User: How does a nanobody grip a site where acidic and basic side chains lie among exposed backbone and small hydrophobic patches? The target is a peptidase S24/S26A/S26B/S26C domain-containing protein from an Actinomycetes bacterium.

Target sequence: MTALTTIQIIGPSMEPCLRNNDVWVAKPGKVAHPGQIIVFREPGRPELLSVKRIDRATTDGWWVVADNPVGAIDSEQFGAVPFDAVVARLLFRIRPLFRRS

Starting nanobody: EVQLVESGGGLVEAGGSLRLSCVASGLTFDDYYYAWFRQVPGQEREFVSHIGFSEFVTYYADSVKGRFTISRDNAKNAMYLQMNELKPDDTAVYYCAARRPSGSDYYDPNNYAFWGQGTQVTVSS

A model of the two together, with the target as the first chain:
């Protein structure tokens, strides 16, 4: 059975889907697909965990983009995320459980 | 030679809809980001909408959010702008544009390498 974990979202780059301080359930592991939101170690700065949406696969890894482009750092700046740099994928929000859209 | 060709503009009453198309040739369509800009005579080109390599992430100017939808069809080398709930303030020449992702600001026209000729959209009240 695959263990699940929780991730607290920090920062605005994935608004409106992910807002600062949201808590999401995530599935650890390296399996992911286009359209999903992944937690990954940022290329060139492996001490940083970042959260972005997969736009497409490339030969070098996942091309990731921010849902909120204002001030965002994504694959335009650091290139493709190597497939083995993925830590988890987000599944669903648990805090807040309900949000007015 | 790279060409972007817009179509679908015209005259429409306020509250109406139009769908713009942009067909690209002379480039590897899938490897570009695409955007729509618009321009009123005497003003600078204004950002309208942007799409990455797929439809999973799209950006919109605040003035068009909820009314306009950008899309792309990689099989047809085309991108589209569906414009609903049109207002007189939407009257402009609409341009499609292409850029390679390079860390540059998506809203700045100077970061786009290729442009269409423009298509006129006129919204009457």
């Amino acid at each position: 059975m695959t263990a699940l974990t929780t991730i607290q979202i920090i920062g605005p780059s994935m608004e409106p889907c992910l807002r600062n301080n949201d808590v999401w359930v995530a599935k650890p592991g390296k399996v992911a697909h286009p359209g999903q939101i992944i937690v990954f170690r940022e290329p060139g700065r492996p001490e940083l965990l970042s959260v972005k949406r997969i736009d497409r696969a490339t030969t070098d890894g996942w091309w990731v983009v921010a849902d909120n482009p204002v001030g965002a750092i994504d694959s335009e700046q650091f290139g493709a995320v190597p497939f083995d740099a993925v830590v988890a994928r987000l599944l669903f929000r648990i805090r807040p459980l309900f949000r007015r859209s | 030679e790279v060409q972007l060709v817009e179509s679908g503009g015209g005259l429409v009453e306020a509250g109406g809809s139009l769908r713009l198309s942009c067909v690209a040739s002379g480039l590897t369509f899938d490897d570009y980001y695409y955007a729509w800009f618009r321009q009123v005579p005497g003003q600078e080109r204004e950002f309208v909408s942007h799409i990455g390599f797929s439809e999973f992430v799209t950006y919109y100017a605040d003035s068009v959010k909820g009314r306009f939808t950008i899309s792309r069809d990689n099989a047809k080398n085309a991108m589209y702008l569906q414009m609903n709930e049109l207002k007189p303030d939407d009257t402009a020449v609409y341009y499609c544009a292409a850029r390679r992702p390079s860390g540059s600001d998506y809203y700045d026209p100077n970061n786009y390498a290729f442009w269409g000729q423009g298509t006129q959209v006129t919204v009457s009240s």

Advisor: It has to pair charges and hydrogen bonds while covering those patches. Here the binding loops CDR1 and CDR2 meet the target's strands around Asp55, Arg56 and Trp63, while CDR3 reaches its helical Glu76. All structures and outcomes are computed, not measured. Numbering is sequential along each chain, not by an antibody scheme, and mutations are always in the binder.

User: Round 1 changes Gly52 to Lys and Phe56 to Tyr in CDR2, and Ser104 to Gly in CDR3. The old residues respectively graze target Asp55, rest on Pro34 and Gly35, and brush Glu76. Does this raise, lower or preserve binding?

Advisor: It raises predicted binding greatly, and all three carry forward as the current lead. Lys52 lies against target Val65 and forms a salt bridge with Glu76, while binder Arg99 loses its own. Tyr56 keeps the old ring's contacts, and Gly104 has no steady partner. Lysine filling unused space may help, but no mutation is tested alone.

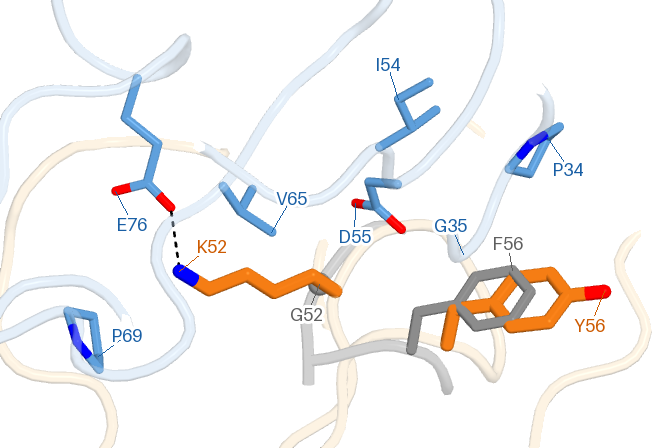
Phe56 to Tyr and Gly52 to Lys near target Pro34, Gly35, Val65 and Glu76, with old side chains gray, new ones orange and target residues blue. Each close-up shows one of several predicted models, with close polar atoms joined by dashes; the text follows the consensus of the predictions, so the two can differ.

User: I'm tempted to skip Glu55 to Gly with Tyr106 to Asp. Glu55 has no lasting contact, and Tyr106 rests on target Pro69. Would I miss a better binder?

Advisor: Yes, it is predicted to bind better, and both join the current lead. Gly55 skims target Asp55, and Asp106 sits near the like-charged Glu76. Binder Arg99 takes that salt bridge back from Lys52, while Val57 gains target Arg53 and Tyr59 gains Asn68. Removing an acid near target Asp55 may help, though the contacts don't fully explain the gain.

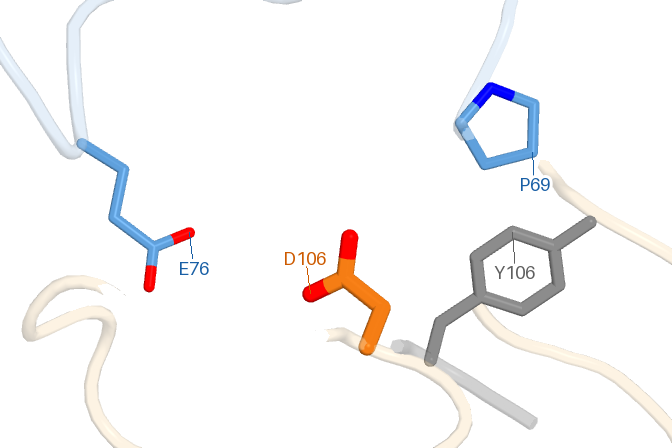
Tyr106 to Asp, with target Pro69 and Glu76.

User: Next come Gly55 to Pro and Tyr56 to His, at residues that skim target Asp55 and cover Pro34 and Gly35. Where does this land relative to the current lead?

Advisor: Far below it in predicted binding. Neither replacement holds a contact, and binder Ser54 loses its bond to the backbone of target Asp55. Proline may distort the loop, or histidine may cover the patch poorly.

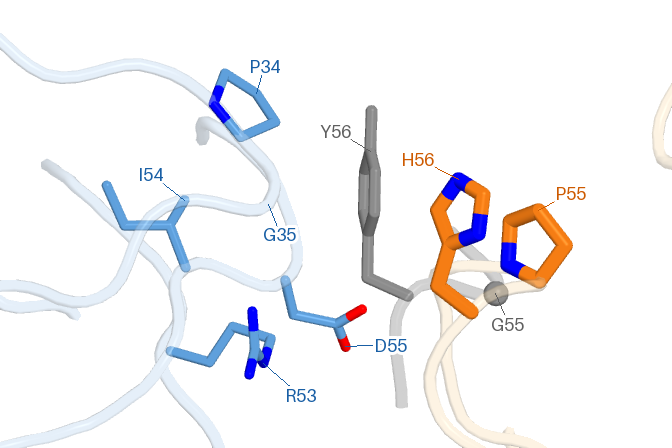
Tyr56 to His and Gly55 to Pro, with target Pro34, Gly35 and Asp55.

User: Consider Tyr56 to Asn, Gly103 to Arg and Gly104 to Asp. The ring covers target Pro34 and Gly35, and both glycine backbones now bond to Glu76. Would switching improve our hit?

Advisor: No, a large predicted setback, with no reliable bound structure. Losing the ring or crowding CDR3 could be responsible.

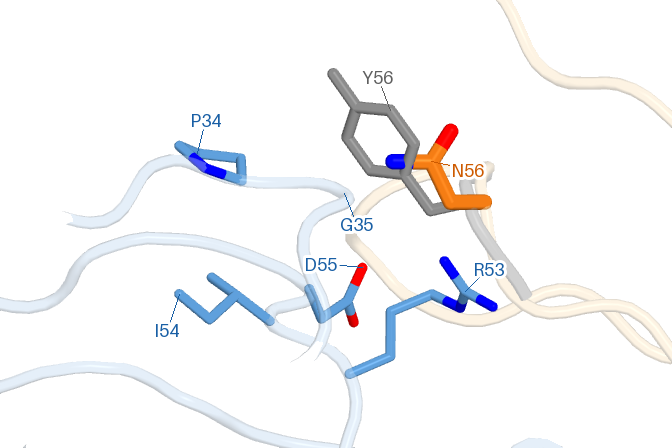
Tyr56 to Asn, overlaid on the lead's pose, near target Pro34 and Gly35.

User: Is Phe53 to Tyr with Arg99 to Gln worth pursuing? Phe53 lies on target Asp55, Arg56 and Trp63, and Arg99 pairs with Glu76.

Advisor: No, it is expected to bind worse. Tyr53 keeps the same contacts, but Gln99 hardly reaches target Glu76, and binder Ser102 loses its bond there. Lost charge may contribute, although binder Lys52 resumes the salt bridge.

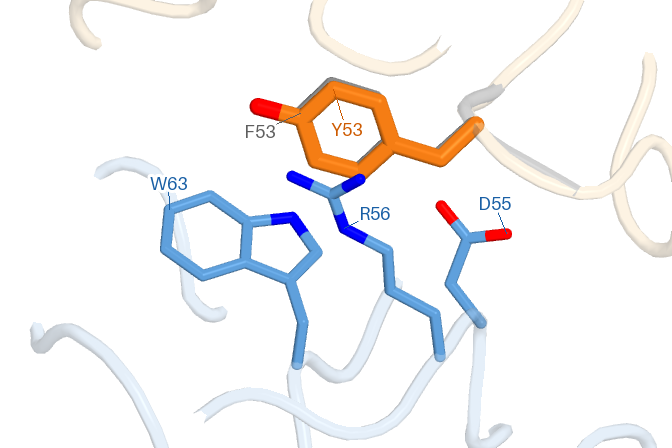
Phe53 to Tyr, with target Asp55, Arg56 and Trp63.

User: Which way does binding move with Tyr56 to Ser and Arg99 to Tyr, which alter the contacts with target Pro34, Gly35 and Glu76?

Advisor: Steeply downward, by prediction. Ser56 hydrogen-bonds to target Asp55 instead, and Tyr99 to Glu76. These neutral bonds apparently cannot replace ring packing and a charge pair.

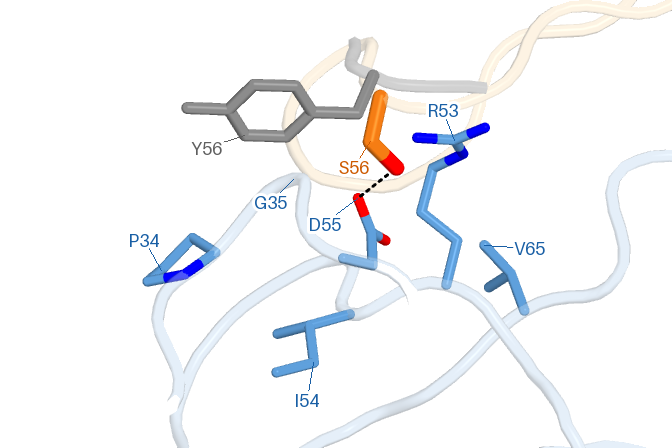
Tyr56 to Ser, with target Pro34, Gly35 and Asp55.

User: Take Asp31 to Glu, Tyr59 to Lys and Arg99 to Asp. Asp31 pairs with target Arg56, and Arg99 with Glu76. Tyr59 bonds to the target's Ala66 backbone and rests on Asn68 and Pro69. Is binding raised, lowered or preserved?

Advisor: Greatly lowered in the prediction, and no dependable complex emerges. An acid facing target Glu76 is one plausible cause among three.

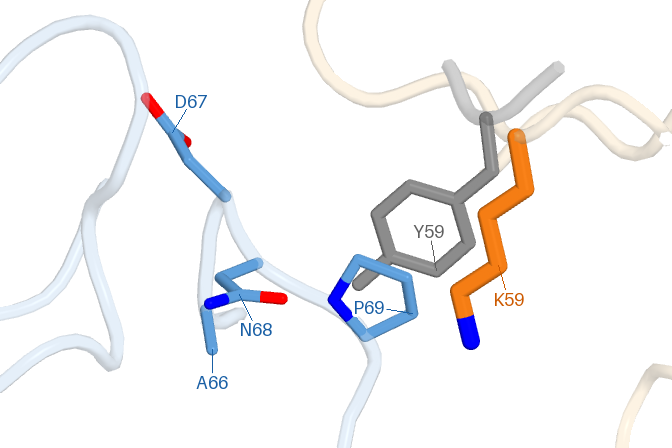
Tyr59 to Lys, beside the target loop from Ala66 to Pro69.

User: Would I miss a better binder by dropping Gly55 to Ser, Gly104 to Ser and Asp106 to Thr? Gly55 skims target Asp55, Gly104 bonds to Glu76, and Asp106 sits near that acid.

Advisor: No, predicted binding falls sharply and the placement becomes uncertain. The loops may need glycine's flexibility, though the starting design docks with neither glycine.

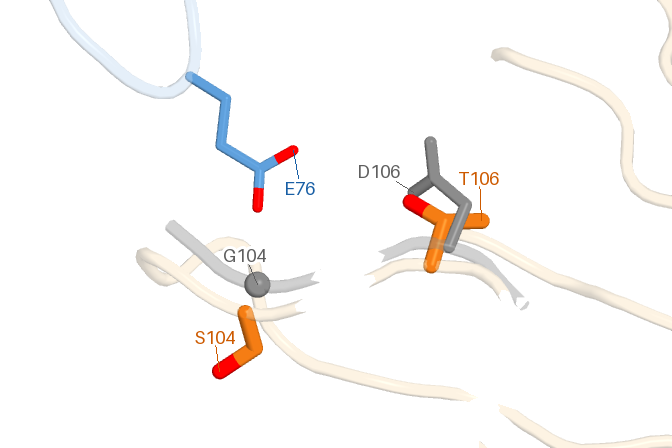
Asp106 to Thr and Gly104 to Ser, overlaid on the lead's pose, near target Glu76.

User: Where does Ser54 to His with Tyr59 to Phe land? Ser54 hydrogen-bonds to target Asp55, including its backbone, and Tyr59 to the Ala66 backbone.

Advisor: Below the current lead, as modelled. His54 touches target Arg56 and keeps its own backbone bond to Asp55, but loses the other. Phe59 retains only target Pro69. Both hydroxyls are gone, which probably costs bonds to the target's backbone.

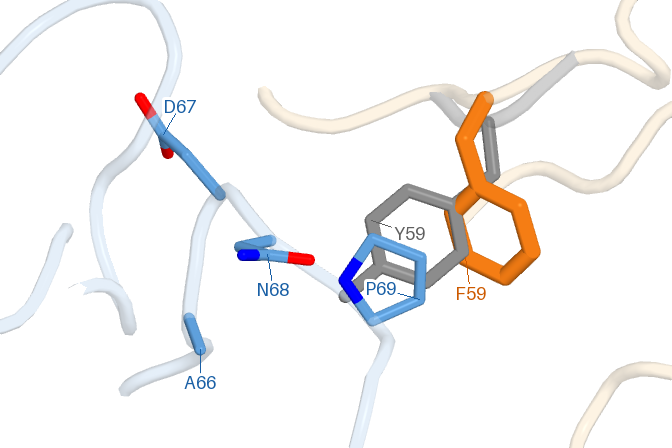
Tyr59 to Phe, with target Ala66, Asn68 and Pro69.

User: Would Asp31 to Leu, Tyr33 to Phe and Gly103 to Asn improve our hit? The originals pair with target Arg56, bond to Trp63 and bond to Glu76, respectively.

Advisor: No, a major computed setback, without a credible binding arrangement. CDR1 gives up a charge and a hydroxyl, likely weakening its hold, but Asn103 may also matter.

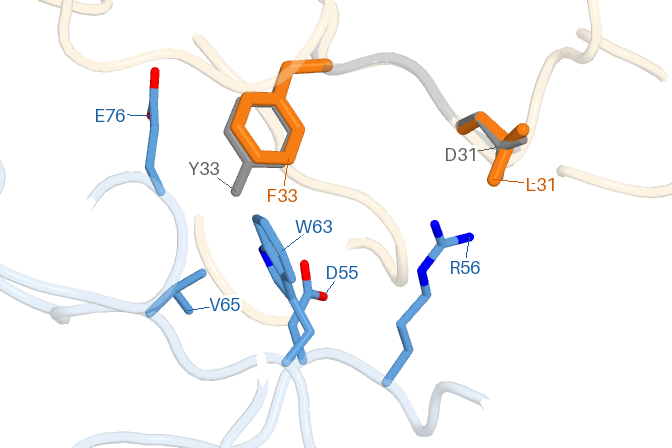
Tyr33 to Phe and Asp31 to Leu, overlaid on the lead's pose, near target Arg56 and Trp63.

User: Is Phe53 to Trp with Ser102 to Tyr worth pursuing? Phe53 covers target Asp55, Arg56 and Trp63, and Ser102's backbone bonds to Glu76.

Advisor: No, predicted binding is weaker. Trp53 stops packing against target Asp55, and Tyr102 only grazes Glu76. Extra bulk may fit poorly at either spot.

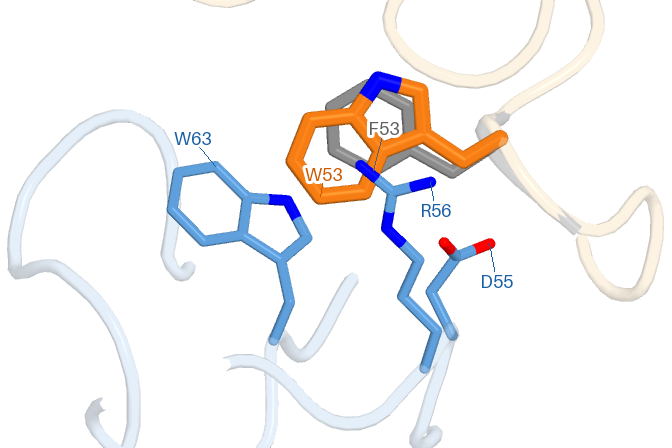
Phe53 to Trp, with target Asp55, Arg56 and Trp63.

User: Which way does binding go with Val57 to Leu and Tyr59 to Phe? Val57 sits on target Arg53 and Val65, and Tyr59 holds the Ala66 loop.

Advisor: Far downward in the model. Leu57 additionally touches target Asp55, while Phe59 rests on Asp67 and Pro69 without the hydrogen bond. More contact need not mean better fit, and the missing hydroxyl is again a suspect.

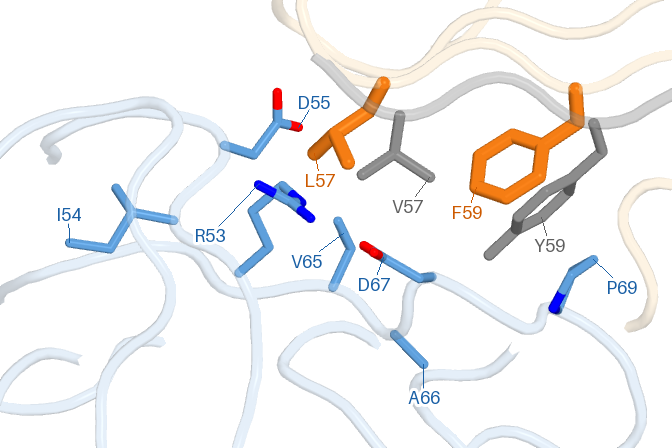
Val57 to Leu and Tyr59 to Phe, with target Arg53, Val65, Ala66 and Pro69.

User: Do Lys52 to Gly and Tyr56 to Arg raise, lower or preserve binding? Lys52 leans on target Val65, and Tyr56 on Pro34 and Gly35.

Advisor: They lower predicted binding greatly, leaving no trustworthy pose. The start docks with Gly52, so I suspect the arginine, placed near target Arg53.

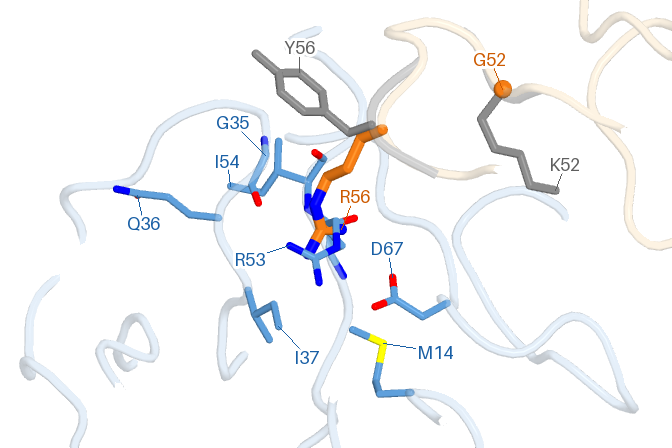
Tyr56 to Arg and Lys52 to Gly, overlaid on the lead's pose, near target Gly35 and Arg53.

User: Suppose Gly55 to Pro, at the residue skimming target Asp55, accompanies Lys52 to Gly and Tyr56 to Arg. Would skipping that miss a better binder?

Advisor: No, it is also predicted far below the current lead, with no settled placement. Stiffening the loop offers no apparent rescue.

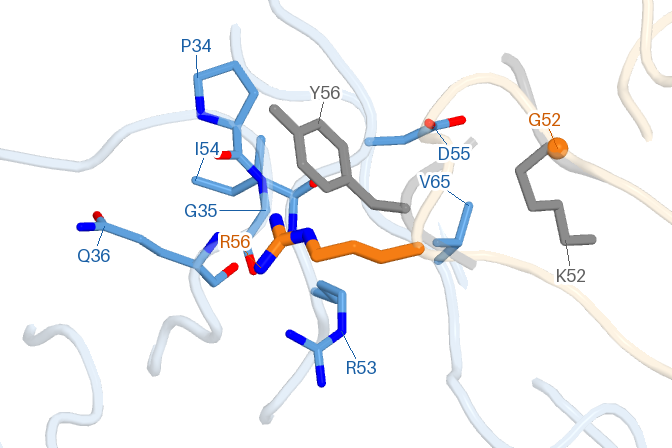
Tyr56 to Arg and Lys52 to Gly, overlaid on the lead's pose, near target Pro34, Gly35 and Val65.

User: Where does Ser102 to Ala with Gly104 to Lys land? Both positions bond to target Glu76 through their backbones.

Advisor: About on par in predicted binding, so the current lead stays. Both bonds survive, presumably because neither requires the original side chain.

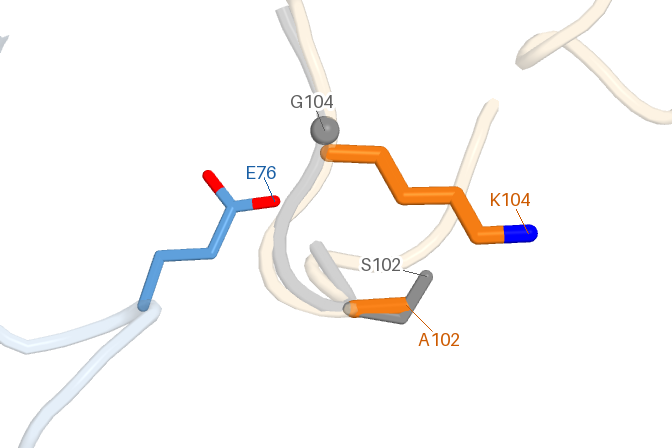
Ser102 to Ala and Gly104 to Lys, with target Glu76.

User: Would Lys52 to Asn, Gly55 to Pro and Tyr56 to Phe improve our hit? The originals meet target Val65, Asp55 and the Pro34 patch, respectively.

Advisor: No, a severe predicted setback, with no convincing complex. The start accommodates Phe56, which points toward proline or the change at 52.

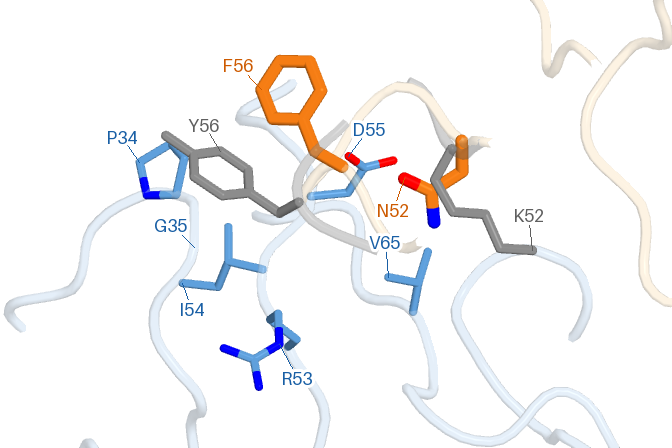
Tyr56 to Phe and Lys52 to Asn, overlaid on the lead's pose, near target Pro34, Gly35 and Val65.

User: Are Phe53 to Met, Tyr59 to His and Ser102 to Gly worth pursuing together? The originals engage target Asp55, Arg56 and Trp63, the Ala66 loop, and Glu76, respectively.

Advisor: No, modelled binding is much worse. Met53 and Gly102 keep their contacts, but His59 retains only target Pro69. Binder Asp30 and Ser54 also lose backbone-mediated bonds, suggesting the interface shifts.

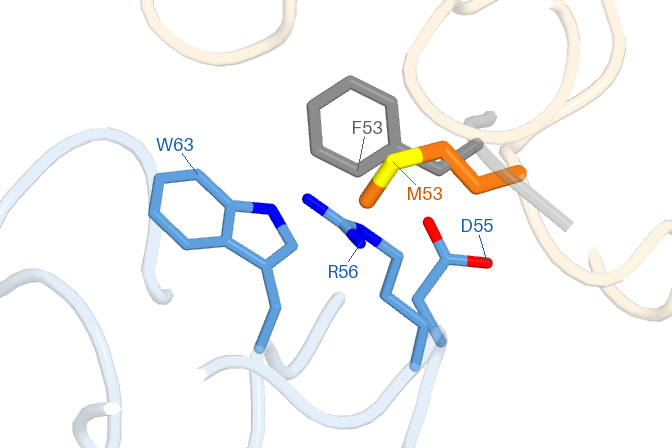
Phe53 to Met, with target Asp55, Arg56 and Trp63.

User: Which way does binding move with Lys52 to Val and Phe53 to Gln? Lys52 touches target Val65, and Phe53 covers Asp55, Arg56 and Trp63.

Advisor: Sharply downward in the prediction, and the bound arrangement is unresolved. Polar glutamine probably substitutes poorly for a ring against target Trp63, though valine may share the blame.

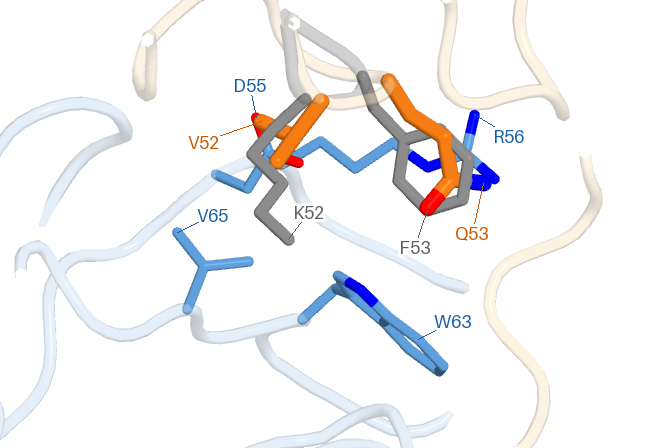
Phe53 to Gln and Lys52 to Val, overlaid on the lead's pose, near target Trp63 and Val65.

User: Which design is best overall?

Advisor: The round 2 design, carrying Lys52, Gly55, Tyr56, Gly104 and Asp106. It is predicted to bind far better than the start, with a confidently modelled interface.

Final nanobody: EVQLVESGGGLVEAGGSLRLSCVASGLTFDDYYYAWFRQVPGQEREFVSHIKFSGYVTYYADSVKGRFTISRDNAKNAMYLQMNELKPDDTAVYYCAARRPSGGDDYDPNNYAFWGQGTQVTVSS

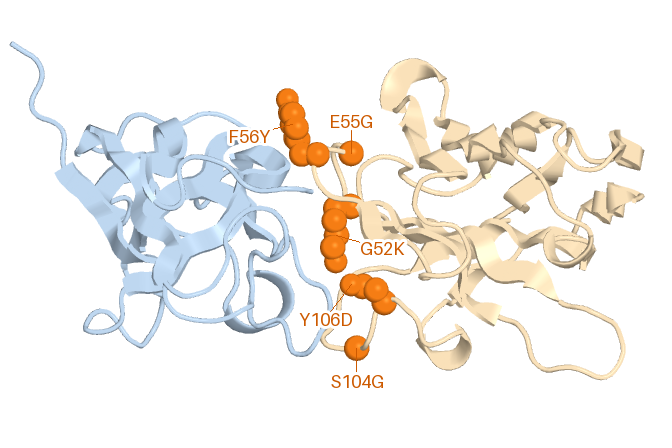
The whole final complex, with the target pale blue, the binder pale orange and side chains that differ from the start as orange spheres.

User: What does this target want from a binder?

Advisor: Mutations came in groups, so individual preferences are inferred. In CDR2, the predictions favor Phe53 against target Arg56 and Trp63, Tyr56 over Pro34 and Gly35, and Lys52 and compact Val57 on Val65. They also favor flexible Gly55, with hydroxyls at Ser54 and Tyr59 to bond with the target's backbone.

In CDR1, they favor acidic Asp31 facing target Arg56, and Tyr33 bonding to Trp63. Target Glu76 suits a positive partner, binder Arg99, plus backbone bonds from positions 102 to 104, where Ala102 and Lys104 are tolerated together.

They disfavor combinations that put proline at binder position 55, small polar residues or arginine at 56, or bulk at 102 or 103, as well as those that remove Tyr59's hydroxyl or Arg99's charge.